Predicting how heavy- and light-chain replacements change an antibody's fit to a SpoIIAA-like protein

A phenylalanine on a helix, with a second phenylalanine about one turn before it, gives this site its greasy centre. The target is a SpoIIAA-like protein from Aquimarina, and the binder is an antibody Fv with a heavy chain (HC) and a light chain (LC). No binding has been measured here: structures and outcomes alike are computed, and whether any of these antibodies really binds is unknown.

Target sequence: MPYKINETLLSKHDIGIGSFYFYNNLLISEINEGVTMSVDNTKELYKLIDKYYGKSTPFVYIANRIHSYSFEPTGHYDFEKTFPNAKALAVVVYDKINTRAAEFEKVFVGPPMAIFNNVDKAIDWIQQYIPKD

Starting binder, HC and LC: VH: DVQLQESGPSLVKPSQTLSLTCSVTGDSVTSDAWSWIRKFPGNRLEYMGYVTRYGKINYNPSLKSRISITRDTSKNQYYLDLNSVTTEDTATYYCANFIRSYWGQGTLVTVSA VL: DIVLTQSPATLSVTPGNSVSLSCRASQSVGALLHWYQQKSHESPRLLIKYVSESVSGIPSRFSGSGSGTDFTLSINSVETEDFGMYFCQQTAVYPLTFGGGTKLEIK

In silico complex, binder last:
């Protein structure tokens, strides 16, 4: 399902852990209910990110958490090492428990991170971190 | 392999500050997130807080203004300071990495007059 | 805060028998529930992570199950080295919390 973004969707990928929407400099994720993210089950996602952005094309990431899933927050360290071109993270959450979980996660994230209850606000906020000419 | 070792006084007087050091070997203190956990008499465990690789902290709200966790990257150590202790703070104190795959041996700290 | 209630508080068992230890959360923790063993005079040891994921070096007789608010640690054919304290821990919501523990002892 395309988001209301002032860019053309490059591709949507449905893979084992969820759906991923790739734009020129923006990735939006929708992880499936009940997934526990691991090194093994994120390998395909890492290949897709590398395909669209490599290690040098700047991009920003929106985690649209319409489902509840789990991950080890120190996993951010590996992601940031692998993709130093990831410039900001927005997390969109829809209930109090997931909001508290996102606040807990925030201290593990090096790039700018913000928490929203509305995906359109996240899209607006994250634009400032996409380099322009 | 990663090893953690607690050190500090075994006896602290009430109202004073409890100060402990965790020495980390086999890994850099800046490569992971590091925790303090304590076990009270009666086997109750409490997660006290942690410091991330970016130097950011989270503290258990029950300890809020009394706790400080810091680190020294040149010594490869991280620290616990717990202010204004009472006898209720008597416990075995552990350092551990955030995912709890490595633990120190623990140090018993008794708070008494 | 999420309260984790472990039952029973003490479980007496003859070696060779199988046991189940319960952990109940005051609200859903999803799959972010972990189990630890602590023997006398030792540091805690991670047994099971994420409800049911095995940890390297832990005997296969330890297994975990459950979801949401109700979780179980199972020990198939208890051995004498298994006696000690068992704790559950949640990592879904800050502050991170432990259960009150179950003491496994010889009958």
């Amino acid at each position: 399902m395309p988001y209301k973004i002032n860019e053309t969707l490059l591709s949507k990928h449905d893979i084992g852990i969820g759906s991923f929407y790739f734009y020129n400099n923006l990735l939006i994720s929708e992880i499936n209910e009940g997934v526990t993210m691991s090194v093994d089950n994120t390998k395909e996602l890492y290949k897709l990110i590398d395909k669209y952005y490599g290690k040098s094309t700047p991009f920003v990431y929106i985690a649209n958490r319409i489902h509840s899933y789990s991950f080890e927050p120190t996993g951010h360290y590996d992601f940031e090492k692998t993709f130093p071109n990831a410039k900001a993270l927005a997390v969109v959450v829809y209930d109090k428990i997931n909001t508290r979980a996102a606040e807990f996660e925030k201290v593990f994230v090096g790039p700018p991170m913000a928490i929203f209850n509305n995906v359109d606000k996240a899209i607006d906020w994250i634009q400032q971190y996409i380099p322009k000419d | 392999d990663v090893q953690l070792q607690e050190s500090g006084p075994s006896l602290v007087k009430p109202s004073q500050t409890l100060s402990l050091t965790c020495s980390v070997t086999g890994d850099s203190v800046t490569s992971d997130a590091w925790s303090w956990i304590r076990k009270f008499p009666g086997n109750r465990l409490e997660y006290m807080g942690y410091v991330t690789r970016y130097g950011k902290i989270n503290y258990n709200p029950s300890l809020k203004s009394r706790i400080s966790i810091t680190r020294d990257t040149s010594k490869n150590q991280y620290y616990l300071d717990l202010n204004s202790v009472t006898t209720e703070d008597t416990a075995t104190y552990y350092c551990a990495n955030f995912i709890r795959s490595y633990w120190g041996q623990g140090t018993l700290v008794t708070v008494s007059a | 805060d999420i309260v984790l209630t472990q039952s029973p508080a003490t479980l007496s068992v003859t070696p060779g028998n199988s046991v189940s230890l319960s952990c109940r959360a005051s609200q859903s923790v999803g799959a972010l529930l972990h189990w630890y063993q602590q023997k006398s005079h030792e540091s805690p040891r991670l047994l099971i992570k994420y409800v049911s994921e095995s940890v390297s070096g832990i005997p296969s007789r330890f297994s975990g199950s459950g979801s949401g608010t109700d979780f179980t640690l199972s020990i198939n054919s208890v051995e004498t080295e298994d006696f000690g304290m068992y704790f559950c821990q949640q990592t879904a919501v800050y502050p991170l919390t432990f259960g009150g523990g179950t003491k496994l002892e010889i009958k």

Residues are numbered sequentially along each chain. The two phenylalanines are target Phe108 and Phe104. In the starting model, HC Tyr50 and HC Phe98 pack against both, while LC Tyr94 and LC Leu96 reach Phe104. Target Glu72 and Glu80 add negative charge to the site. Each candidate is compared with the parent, the best design so far, and its replacements are kept only if it ranks higher.

What happens to the starting design when HC Lys56 to Tyr, in CDR-H2, is combined with LC Tyr94 to Trp, in CDR-L3?

Prediction: Predicted affinity is far lower, so the parent stays. In the parent, the Lys56 side chain packs on target Val107 and hydrogen-bonds to the backbone of Val109, while LC Tyr94 packs on Phe104 and uses its own backbone to hydrogen-bond to Arg100. Neither new side chain can be placed reliably. Tryptophan's extra bulk may fit poorly, but the pair cannot be separated.

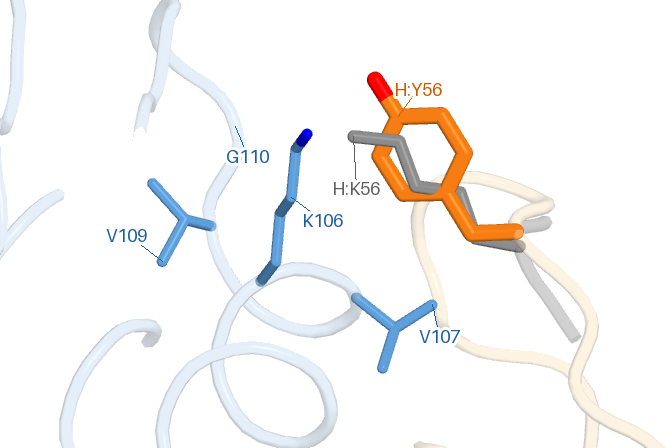
HC Lys56 to Tyr, with the old side chain gray, the new one orange and target residues Lys106, Val107, Val109 and Gly110 blue. Each close-up shows one of several predicted models, with close polar atoms joined by dashes; the text counts only contacts that most of the models share.

LC Ala31 sits in CDR-L1, lightly touching target Thr36 and Ser70. What does Ala31 to Lys do?

Prediction: Computed binding stays about level, and the parent is kept. Lys31 makes only light contact with Gly34, Thr36 and Ser70, while HC Asn58 loses its packing on Val107. A plausible reading is that the long, charged side chain finds no strong partner here.

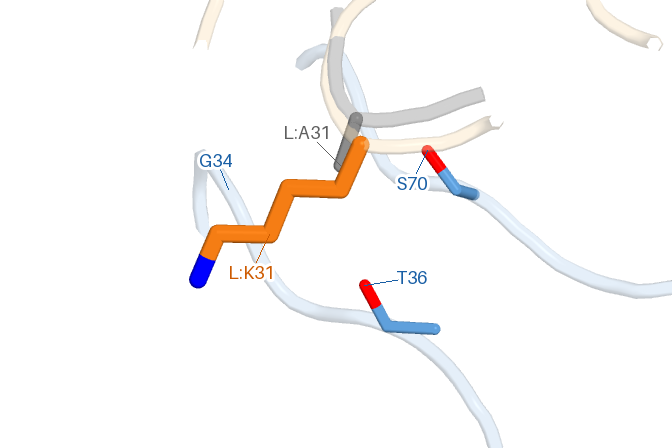
LC Ala31 to Lys beside target residues Gly34, Thr36 and Ser70.

And if the same alanine becomes aromatic, LC Ala31 to Phe?

Prediction: Predicted affinity is lower, and the parent remains unchanged. The light touches on target Thr36 and Ser70 give way to a ring whose position the model cannot settle. Since this is the only replacement, the drop belongs to it; perhaps a large, greasy ring suits these small, polar neighbours badly.

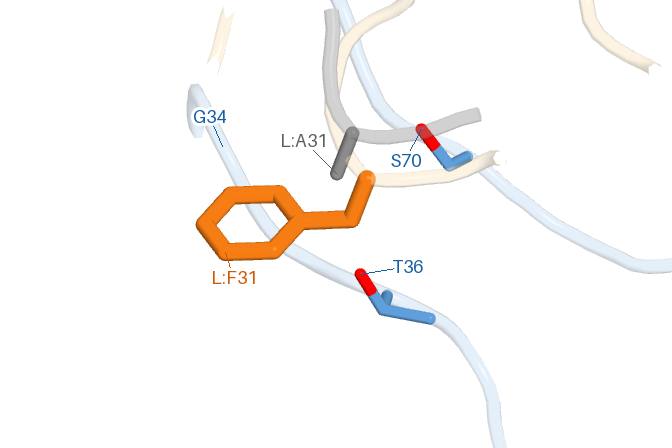
LC Ala31 to Phe beside target residues Gly34, Thr36 and Ser70.

Next, two aromatic side chains are removed from the HC: Tyr54 to Asp in CDR-H2 and Phe98 to Gly in CDR-H3. Which way does the ranking move?

Prediction: Computed binding goes down, and the parent holds. Tyr54 had packed on target Tyr77, Phe108, Val109 and Gly110 and hydrogen-bonded to Glu80; Phe98 had covered Glu72, Pro73, Thr74, Phe104 and Phe108. Neither replacement has a dependable position. Losing two aromatic rings is a likely cause, though the shares of each are unknown.

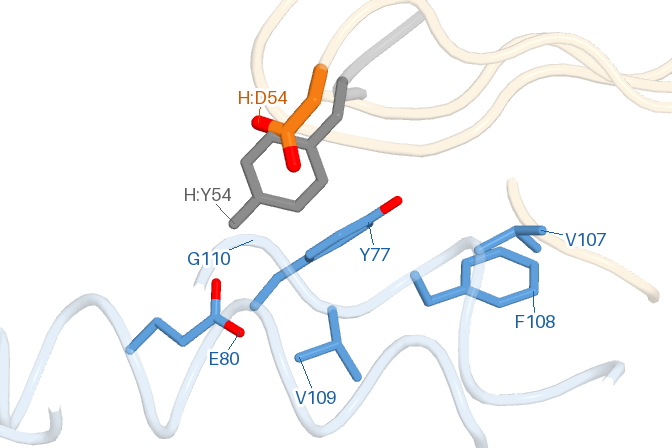
HC Tyr54 to Asp, with target residues Tyr77, Glu80, Val107, Phe108, Val109 and Gly110.

Suppose HC Tyr54 becomes Lys instead, and LC Ala92 to Asn, in CDR-L3, is made with it. Does the candidate gain or lose?

Prediction: Predicted affinity is higher, and both replacements pass into the new parent. The contacts do not readily explain this. Lys54 only grazes target Gly110, giving up tyrosine's packing, and HC Thr52 and HC Lys56 lose their hydrogen bonds to the backbones of Val107 and Val109. On the LC, Asn92 lightly touches Ile97, Ala101 and Phe104, and Val93 gains packing on Ala101. Lysine's charge may suit nearby Glu80, but that is only an inference.

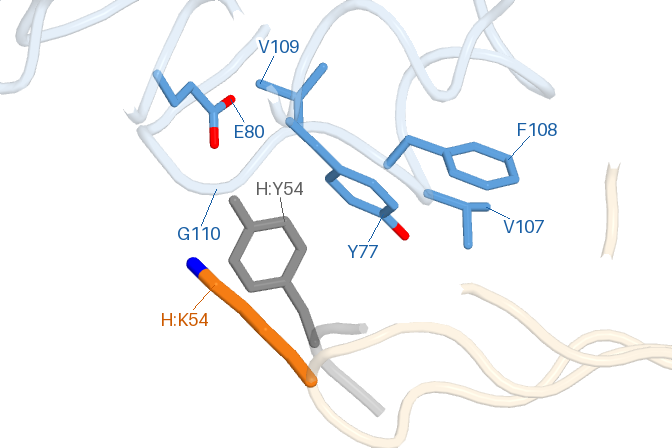
HC Tyr54 to Lys, with target residues Tyr77, Glu80, Val107, Phe108, Val109 and Gly110.

Starting from that parent, what follows from HC Arg53 to Met, in CDR-H2, together with LC Glu53 to Lys, in CDR-L2?

Prediction: Computed binding goes up, and the pair is carried forward. HC Arg53 packed on target Tyr77; Met53 packs on both Tyr77 and Thr74. HC Lys54 now forms a salt bridge with Glu80, while LC Ala31 loses packing on Thr36. LC position 53 has no steady target contact before or after. Methionine's greasy side chain may favour the packing, but the gain cannot be assigned to either replacement.

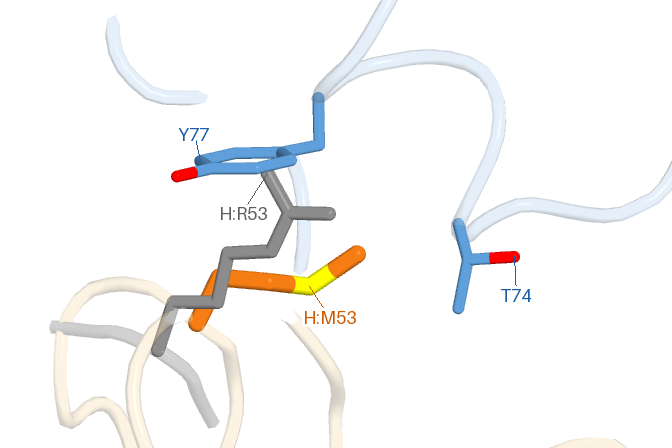
HC Arg53 to Met beside target residues Thr74 and Tyr77.

Can a smaller greasy side chain serve in CDR-H3? This candidate combines HC Phe98 to Leu with LC Ala31 to Lys.

Prediction: Predicted affinity is lower, so the parent is retained. Leu98 still packs on target Phe104 and Phe108 but loses Thr74, and LC position 31 loses its backbone hydrogen bond to Ser70. The whole pose shifts: HC Tyr50 and HC Thr52 leave Phe108, although HC Asp32 gains a hydrogen bond to Tyr77. Leucine's lack of an aromatic ring may matter, but the paired replacement and the shift blur the cause.

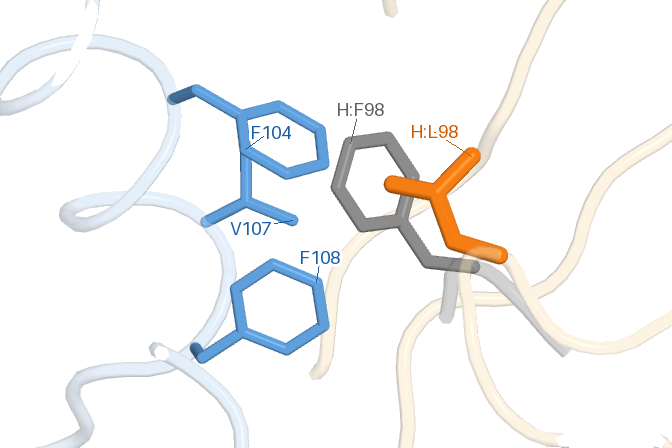
HC Phe98 to Leu, with the old binder laid onto the new pose and target residues Phe104, Val107 and Phe108 shown.

HC Tyr50 packs on target Phe104, Val107 and Phe108, and HC Ile99 packs on Glu72. What do Tyr50 to Arg and Ile99 to Val do together?

Prediction: Computed binding goes far down, and neither replacement is adopted. The model gives no reliable placement for Arg50 or Val99, so the old contacts cannot be counted on. Putting a charge against such a greasy patch is a reasonable suspect, though the two changes were not tested apart.

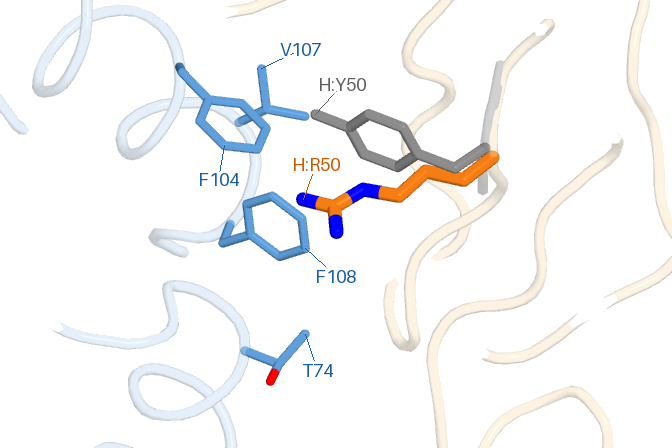
HC Tyr50 to Arg, laid onto the earlier design's pose, with target residues Thr74, Phe104, Val107 and Phe108.

What if CDR-H2 receives a rigid residue and CDR-H3 a larger ring, through HC Lys54 to Pro and HC Phe98 to Trp?

Prediction: Predicted affinity is much lower, and the parent stands. Yet Trp98 packs on target Glu72, Pro73, Thr74, Phe104 and Phe108 and hydrogen-bonds to Glu72, more contact than Phe98 had. Pro54 packs on Phe108 and Gly110 but cannot keep lysine's salt bridge with Glu80. That lost charge pairing may contribute; the contacts alone do not account for so large a fall.

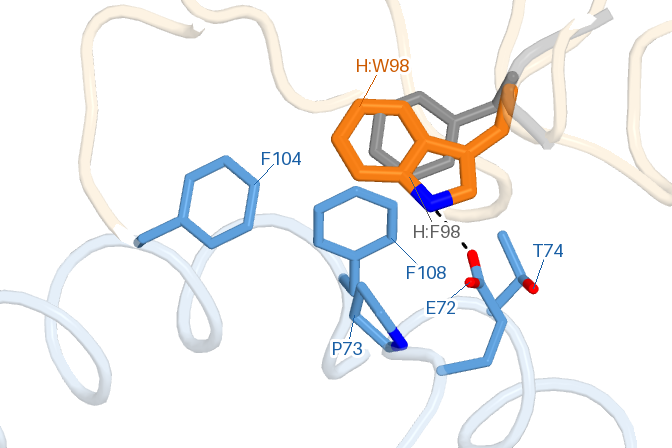
HC Phe98 to Trp with target residues Glu72, Pro73, Thr74, Phe104 and Phe108.

Now the positive charge at HC position 54 is preserved with Lys54 to Arg, while HC Phe98 becomes Gln. Is that enough?

Prediction: Computed binding drops sharply, leaving the parent in place. Lys54 had its salt bridge with target Glu80, and Phe98 packed on Thr74, Phe104 and Phe108; neither new side chain is placed with confidence. Polar glutamine probably suits the phenylalanine patch less well, but arginine's own effect remains unresolved.

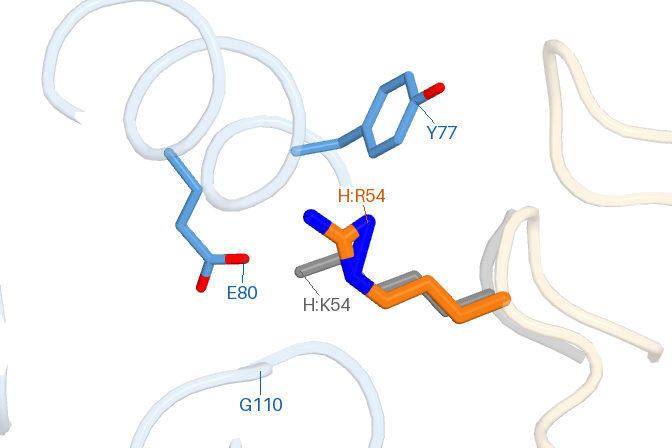
HC Lys54 to Arg, laid onto the earlier design's pose, with target residues Tyr77, Glu80 and Gly110.

LC Gly30, in CDR-L1, lightly touches target Ser70. What does giving it a polar side chain, Gly30 to Asn, achieve?

Prediction: Predicted affinity is higher, and Asn30 joins the parent. Its side chain hydrogen-bonds to the backbone of target Tyr69, which glycine, having no side chain, could not do. With no other replacement present, the gain belongs to this one, and the new bond is its likely source.

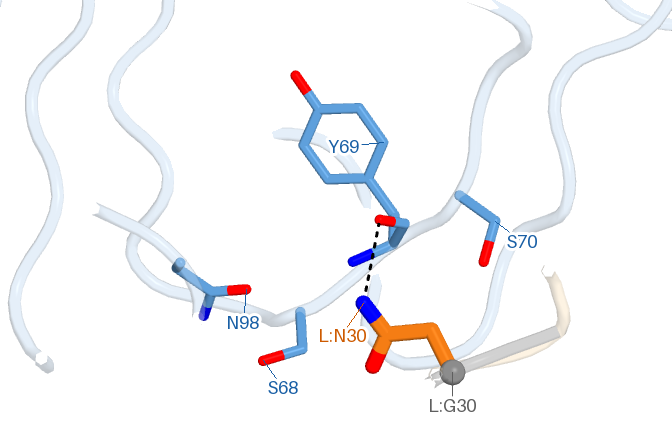
LC Gly30 to Asn with target residues Ser68, Tyr69, Ser70 and Asn98.

How does the parent respond to two small trims in CDR-L3, LC Thr91 to Ser and LC Leu96 to Val?

Prediction: Computed binding goes down, and the parent is unchanged. Ser91 still lightly touches target Phe104, and Val96 still packs on it. Elsewhere, LC Tyr50 gains packing on Glu72 as HC Ile99 loses it. The contacts hardly explain the result; a slightly smaller greasy surface is one possibility.

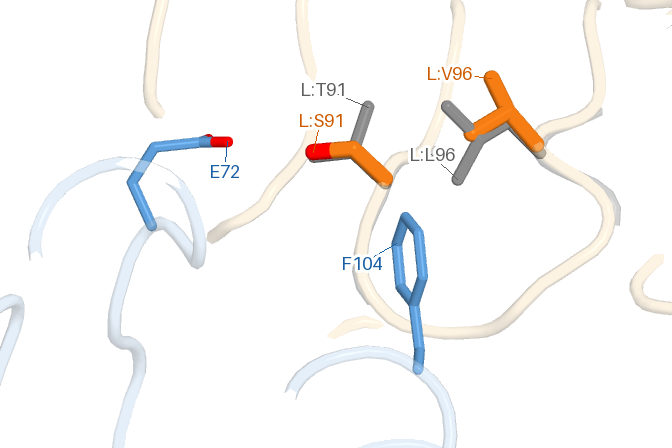
LC Leu96 to Val and LC Thr91 to Ser with target residues Glu72 and Phe104.

What if LC Leu96 to Val is joined by a charge reversal, HC Lys56 to Glu?

Prediction: Predicted affinity is far lower, so the parent stays. Glu56 only brushes target Val107 and loses lysine's hydrogen bond to the backbone of Val109, while Val96 keeps its packing on Phe104. The reversed charge may be the larger problem, but the pair leaves this uncertain.

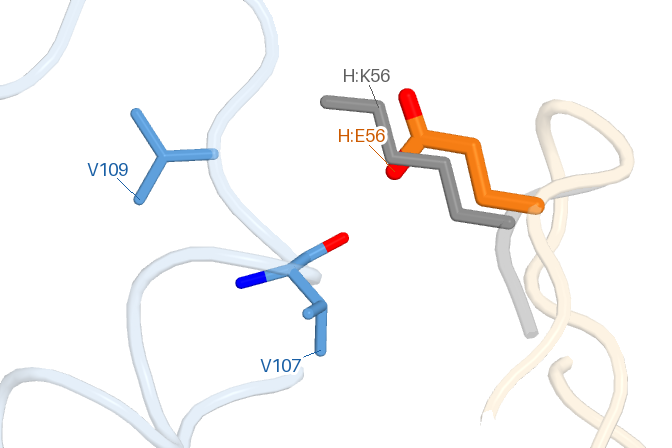
HC Lys56 to Glu beside target residues Val107 and Val109.

Finally, what becomes of the LC's hold on target Phe104 with Tyr94 to Met and Leu96 to Asp?

Prediction: Computed binding goes far down, and the parent is kept. Met94 still packs on Phe104, but the backbone hydrogen bond to Arg100 is lost; Asp96 only skims Phe104. An acidic side chain is a poor match for an aromatic ring, a likely though not isolated cause.

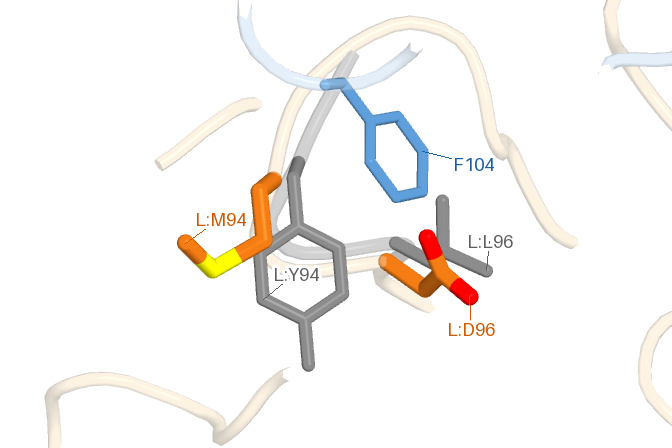
LC Tyr94 to Met and LC Leu96 to Asp beside target residue Phe104.

The overall best is therefore the parent carrying HC Arg53 to Met, HC Tyr54 to Lys, LC Gly30 to Asn, LC Glu53 to Lys and LC Ala92 to Asn. Its predicted affinity is far higher than that of the starting design.

Final binder, HC and LC: VH: DVQLQESGPSLVKPSQTLSLTCSVTGDSVTSDAWSWIRKFPGNRLEYMGYVTMKGKINYNPSLKSRISITRDTSKNQYYLDLNSVTTEDTATYYCANFIRSYWGQGTLVTVSA VL: DIVLTQSPATLSVTPGNSVSLSCRASQSVNALLHWYQQKSHESPRLLIKYVSKSVSGIPSRFSGSGSGTDFTLSINSVETEDFGMYFCQQTNVYPLTFGGGTKLEIK

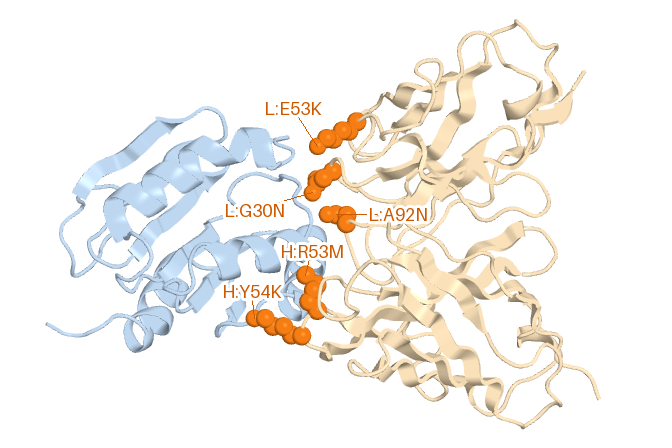
The whole final complex, with the target pale blue, the binder pale orange and the side chains that differ from the start as orange spheres.

What does this target want from a binder? The predictions favor greasy and aromatic side chains over target Phe104 and Phe108: HC Tyr50 and Phe98, with LC Tyr94 and Leu96. Every replacement tried at these four positions ranks lower, though always alongside another change. At HC position 54, lysine is favored, facing Glu80; aspartate, proline and arginine appear only in losing pairs. HC position 56 also favors lysine, which reaches the backbone of Val109, over tyrosine or glutamate. HC Met53 suits Thr74 and Tyr77, but its benefit is not isolated. The clearest lessons come from single replacements in CDR-L1: a small polar side chain, asparagine, helps at LC position 30, whereas LC position 31 gains nothing from lysine and loses with phenylalanine. Best avoided, on these predictions, are charges against the phenylalanine patch, negative charge at HC positions 54 and 56, and bulky rings beside Ser70.